Biochemist: Which surface of the target, deoxycytidylate deaminase, does this nanobody cover? Both chains are numbered sequentially, without an antibody numbering scheme.

Target: MLSQTYMQIAYLIAKNSKCVSWKVGALIEKDGRIISTGFNGTPAGQVNCSCHAHKSGWLDDDGKMIPEKRPEHSAWSQKNEIHAELNAILFAARNGVSIEGASMWCTASPCPDCAKAIANSGIKHLYYCDTYDRNGGRDWADILDKADITVTRIPKALLTDLKGIDNG

Starting nanobody: ELQLVESGGGLVQAGGSLTVSCAASGDDFSSYAMGWSRQAPGKERELVAEIDRSGGTYYADTVKGRFTISRDNAKNTLYLQMNSLKPEDTAMYYCAATRYDWYEVLDEHWGQGTQVTVSG

Structural biologist: It covers the target helix bearing Y11 and K15, the loop around T131, and the stretch from R153 into the C-terminal tail. The binder's CDR2 lies over target T131, R153, P155 and L158, while CDR3 reaches Y11, K156 and L162. All structures and binding outcomes here are computed by a prediction model, not measured.

Biochemist: Round one is Y58T. What does that tyrosine touch?

Structural biologist: Binder Y58, in CDR2, rests against target P155 and L158. The threonine variant ranks far worse than the start and has no reliable pose. Threonine is probably too short to cover that hydrophobic patch.

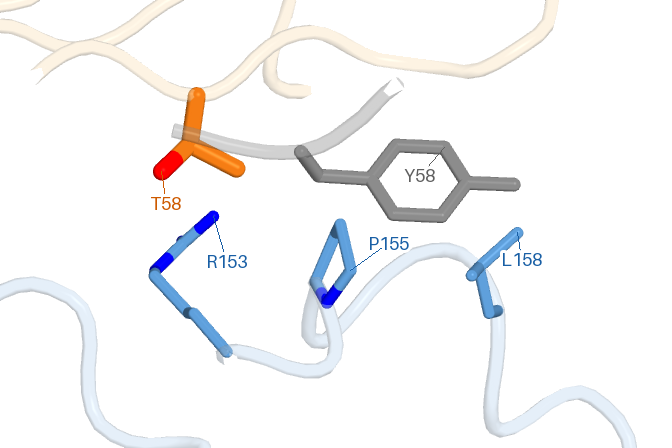
Y58T is shown near target R153, P155 and L158, with the old side chain gray, the new one orange and target residues blue. Here and below, any dashes link polar atoms that lie close in one sampled model; some don't hold up in repeat predictions, and the text doesn't count them.

Biochemist: And Y58W, against the same proline and leucine?

Structural biologist: It underperforms in silico, though less severely, and its placement is uncertain. An aromatic ring may preserve some packing, with the bulkier indole fitting less well. The start remains the parent sequence, the best so far, on which each round builds.

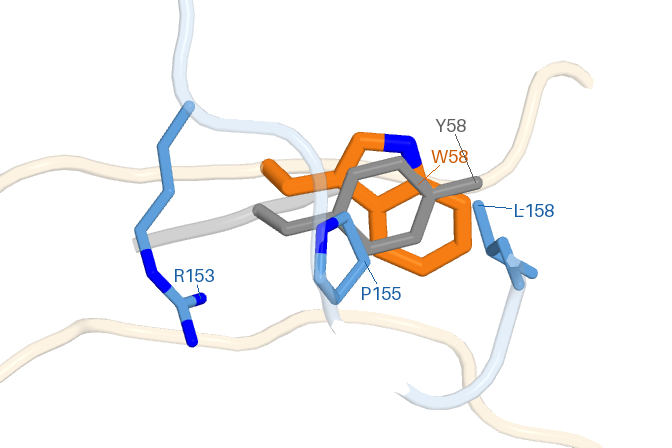
Y58W is shown beside target R153, P155 and L158.

Biochemist: What about E104K, in CDR3?

Structural biologist: Binder E104 sits close to target D166, another negative charge. With lysine, predicted affinity increases, and this becomes the parent sequence. K104 packs against D166, so relief of charge repulsion is the likely reason. Elsewhere, binder E50 gains contact with target P155, and binder S54 loses its hydrogen bond to target D133.

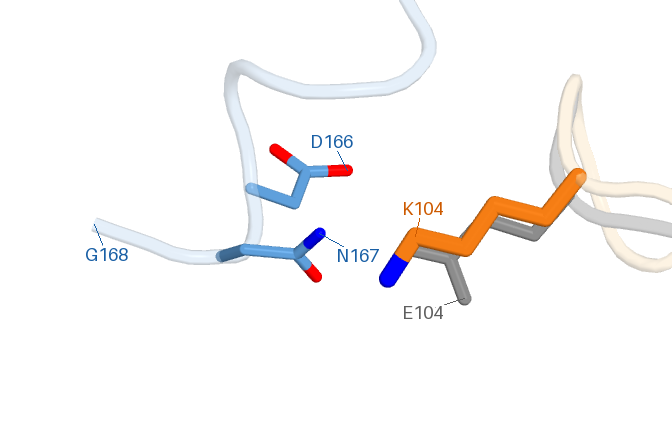
E104K appears with target D166, N167 and G168.

Biochemist: How does Y100D fare?

Structural biologist: Binder Y100, in CDR3, lies against target K156 and hydrogen bonds to the backbone of A157. The substitution is predicted to be very damaging, and no dependable pose emerges. Aspartate could in principle pair with lysine, but the ring's reach and packing surface seem to matter more.

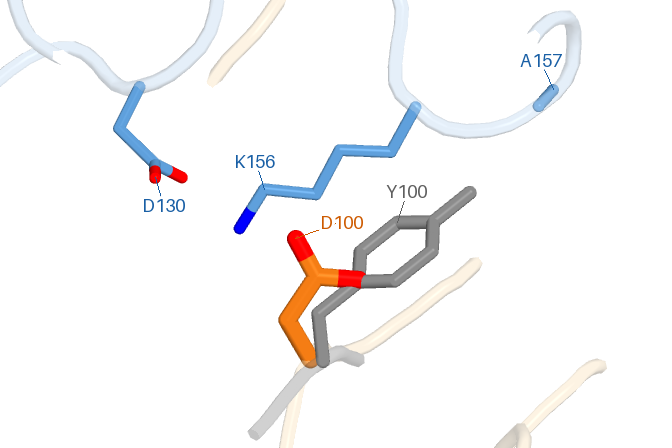
Y100D is laid onto the parent's pose near target D130, K156 and A157.

Biochemist: Round five is Y58D. What happens with a charge there?

Structural biologist: It replaces the ring covering target P155 and L158, and the variant underperforms badly in silico. Its contacts cannot be assigned, but burying a carboxylate against nonpolar side chains is probably costly.

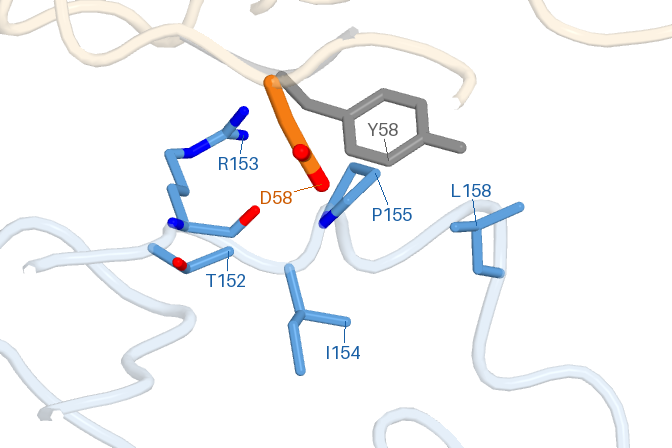
Y58D is overlaid on the parent's pose beside target R153, P155 and L158.

Biochemist: And Y58V, with a nonpolar side chain?

Structural biologist: Again the ring on target P155 and L158 goes, and predicted affinity decreases sharply, leaving no trustworthy pose. Hydrophobicity alone seems insufficient. Taken together, the substitutions here suggest that the patch suits an aromatic ring of tyrosine's size.

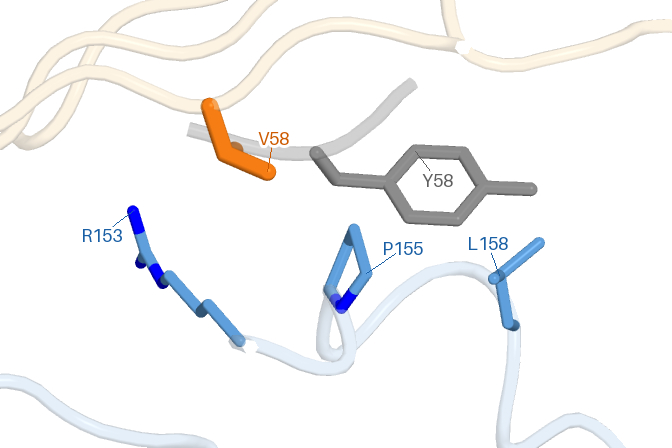
Y58V is drawn with target R153, P155 and L158.

Biochemist: What does W102G+K104E do?

Structural biologist: Binder W102, in CDR3, contacts target Y11, A14, K15 and K23, and its backbone hydrogen bonds to K156. Binder K104 touches target D166. The pair ranks far worse and cannot be placed with confidence. K104E alone would simply restore the start, so the size of the drop suggests that losing the indole also hurts.

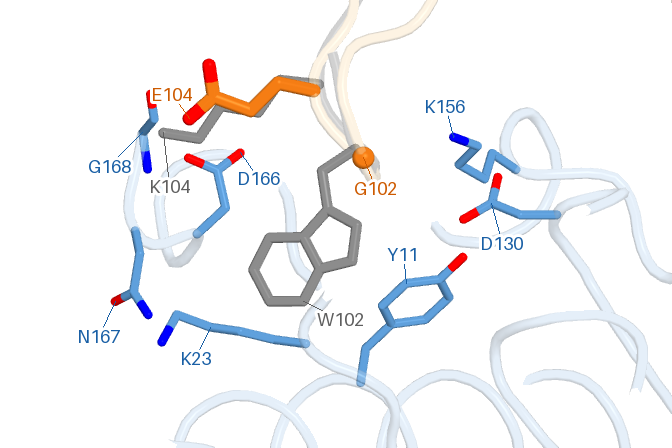
W102G+K104E is shown among target Y11, K23, K156 and D166.

Biochemist: What about D52L, in CDR2?

Structural biologist: Binder D52 hydrogen bonds to target T131 and lies against R153, forming a salt bridge. Leucine is predicted to destabilize the complex greatly. No convincing pose results, presumably because leucine, though similar in shape, can make neither polar interaction.

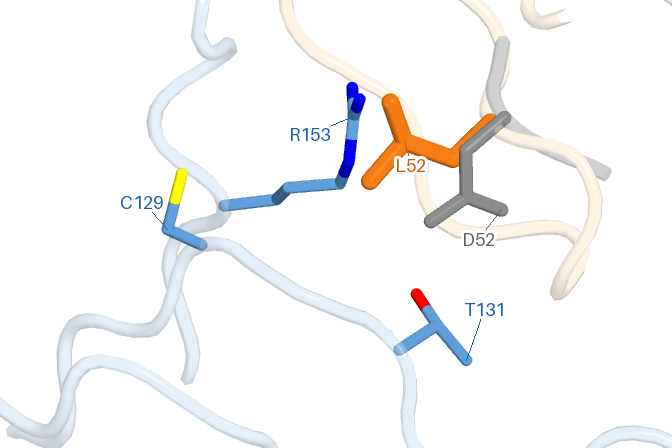
D52L is laid onto the parent's pose near target C129, T131 and R153.

Biochemist: Round nine is Y103L. What surrounds that tyrosine?

Structural biologist: Binder Y103, in CDR3, touches target Y11, L162 and D166, and hydrogen bonds to D166. Leucine outperforms it in silico and joins the parent sequence. L103 keeps the Y11 and L162 contacts but gives up D166. Binder W102 gains packing with target N167 and loses it with K23, while binder E50 leaves target P155 and binder Y100 loses its bond to target A157. Leucine may fit this nonpolar spot more comfortably, though the contacts alone do not explain the gain.

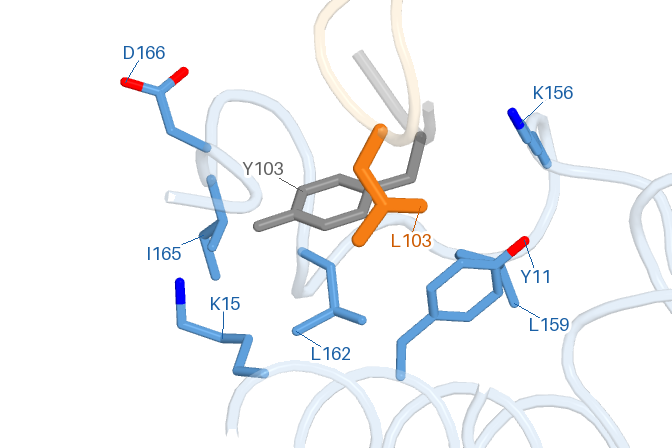
Y103L appears with target Y11, L159, L162 and D166.

Biochemist: How does D52H+T57D compare?

Structural biologist: Binder D52 bonds to target T131 and R153, whereas binder T57, also in CDR2, only grazes R153. This variant ranks far worse, and the pose shifts. H52 still touches T131 and R153, but without the hydrogen bond or salt bridge, and D57 remains peripheral. Losing those bonds is a plausible cause, although the substitutions are not separated.

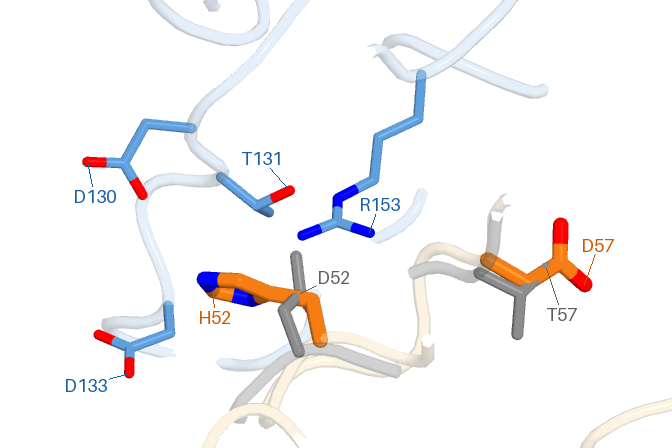
D52H+T57D is shown near target T131, D133 and R153.

Biochemist: And E50Y+Y100T?

Structural biologist: Binder E50, in CDR2, forms a salt bridge with target R153, and binder Y100 leans on target K156. Together the substitutions are predicted to be highly damaging, with no reliable pose. The lost charge, the lost ring or the added bulk at position 50 could each be responsible.

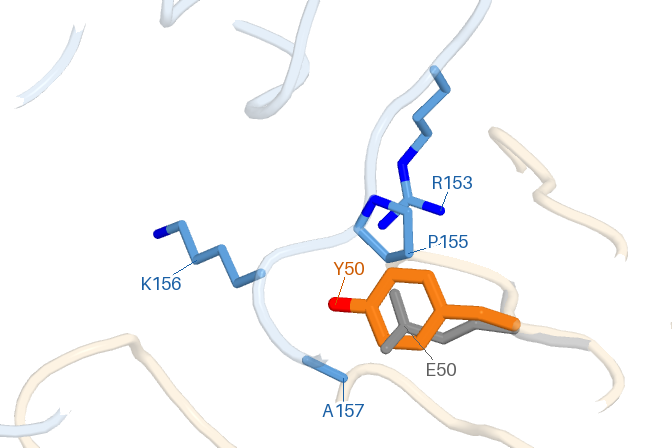
E50Y is overlaid on the parent's pose beside target R153, P155 and K156.

Biochemist: What happens with L103D?

Structural biologist: Binder L103 nestles against target Y11 and L162. Predicted affinity decreases steeply with aspartate, and the binder's position becomes uncertain. Tyrosine and leucine both offer nonpolar surface here, which a small charged group probably cannot replace.

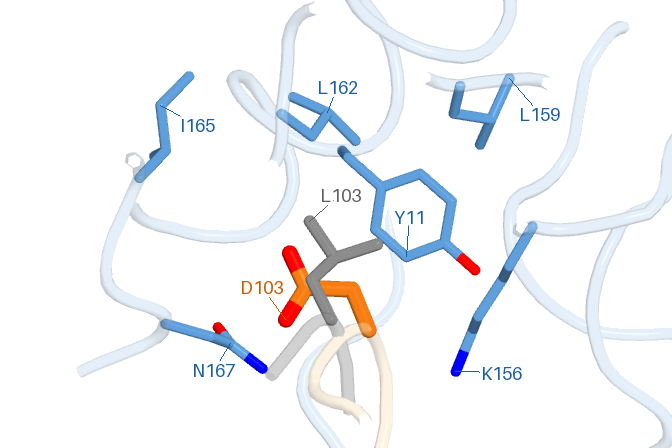
L103D is drawn among target Y11, K156, L159 and L162.

Biochemist: Round thirteen is W102Q. What is the tryptophan touching at this point?

Structural biologist: Binder W102 lies against target Y11, K15, D166 and N167 and hydrogen bonds to the K23 backbone, while its own backbone bonds to K156. Glutamine underperforms by a wide margin in silico and gives no credible pose. Its amide can donate a hydrogen bond, but likely cannot stand in for the indole's broad face.

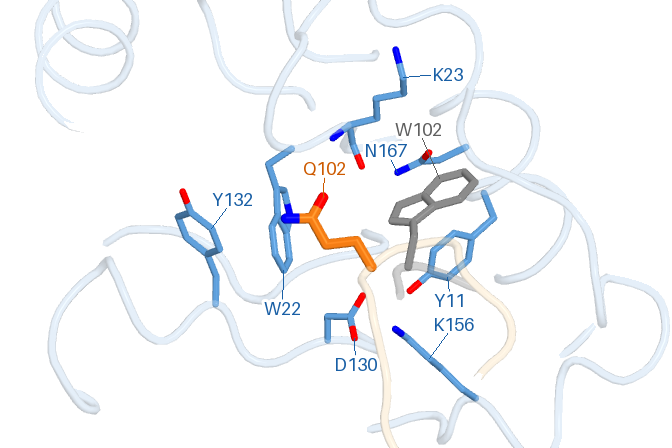
W102Q is laid onto the parent's pose among target Y11, K23, K156 and N167.

Biochemist: What about D52G?

Structural biologist: That removes the binder side chain bonded to target T131 and R153, and is predicted to destabilize the complex severely. The pose is unresolved. As with leucine and histidine, the missing carboxylate is the simplest explanation.

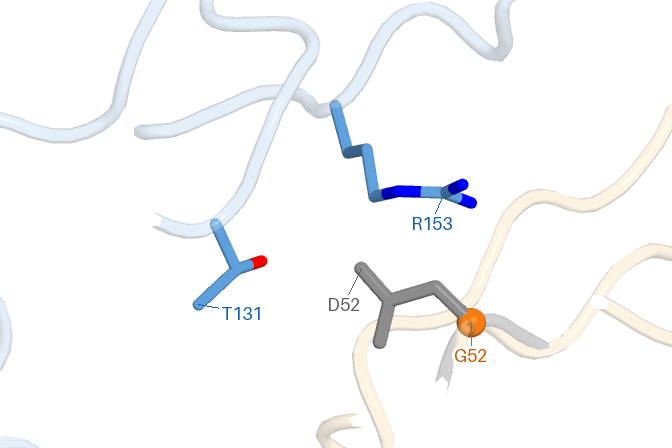
D52G is overlaid on the parent's pose beside target T131 and R153.

Biochemist: How does S54G+T57I fare?

Structural biologist: In CDR2, binder S54 rests on target T131, and binder T57 skims target R153. The pair is predicted to be advantageous and is carried forward. G54 makes only glancing contact with T131, as does I57 with target Y128 and R153. However, binder D52 gains a hydrogen bond to the T131 backbone, and the backbone of binder G56 gains one to T131. The loop may settle more snugly, but neither substitution can be credited alone.

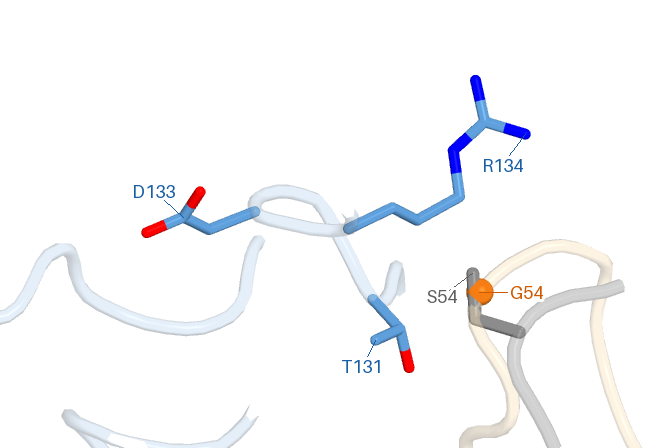
S54G is shown near target T131, D133 and R134.

Biochemist: Which design ranks best overall?

Structural biologist: The one carrying S54G+T57I+Y103L+E104K. It ranks far better than the start, and its interface is predicted with moderate confidence.

Its sequence: ELQLVESGGGLVQAGGSLTVSCAASGDDFSSYAMGWSRQAPGKERELVAEIDRGGGIYYADTVKGRFTISRDNAKNTLYLQMNSLKPEDTAMYYCAATRYDWLKVLDEHWGQGTQVTVSG

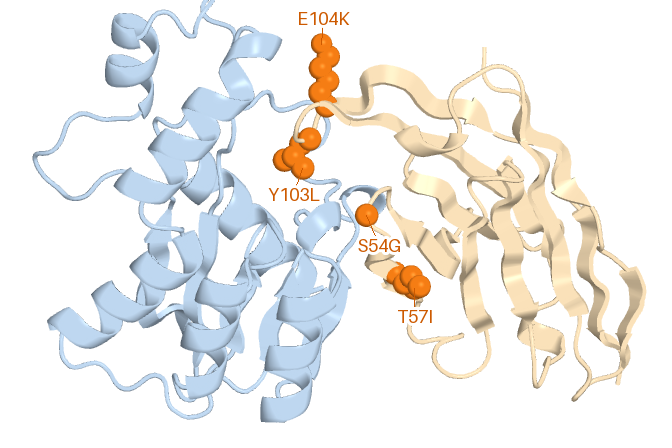
The whole final complex is shown with the target pale blue, the binder pale orange and side chains that differ from the start as orange spheres.

Biochemist: So what does this target want from a binder?

Structural biologist: The predictions favor acidic side chains facing target R153: aspartate at binder position 52, which also bonds to target T131, and probably glutamate at 50, though that is changed only in a pair. They favor tyrosine at binder 58 over target P155 and L158, a patch that the binder's framework L47 also covers. Glycine at 54 and isoleucine at 57 are favored together.

In the binder's CDR3, they favor tyrosine at 100 against target K156, tryptophan at 102 against target Y11 and K15, and leucine at 103 against target Y11 and L162. Lysine is preferred to glutamate at 104, probably because it avoids repelling target D166, since it is not a main contact in the final model. The changes to avoid are removing the carboxylate at 52, swapping the rings at 58, 100 or 102 for smaller side chains, enlarging 58 to tryptophan, and placing acids at 58, 100, 103 or 104.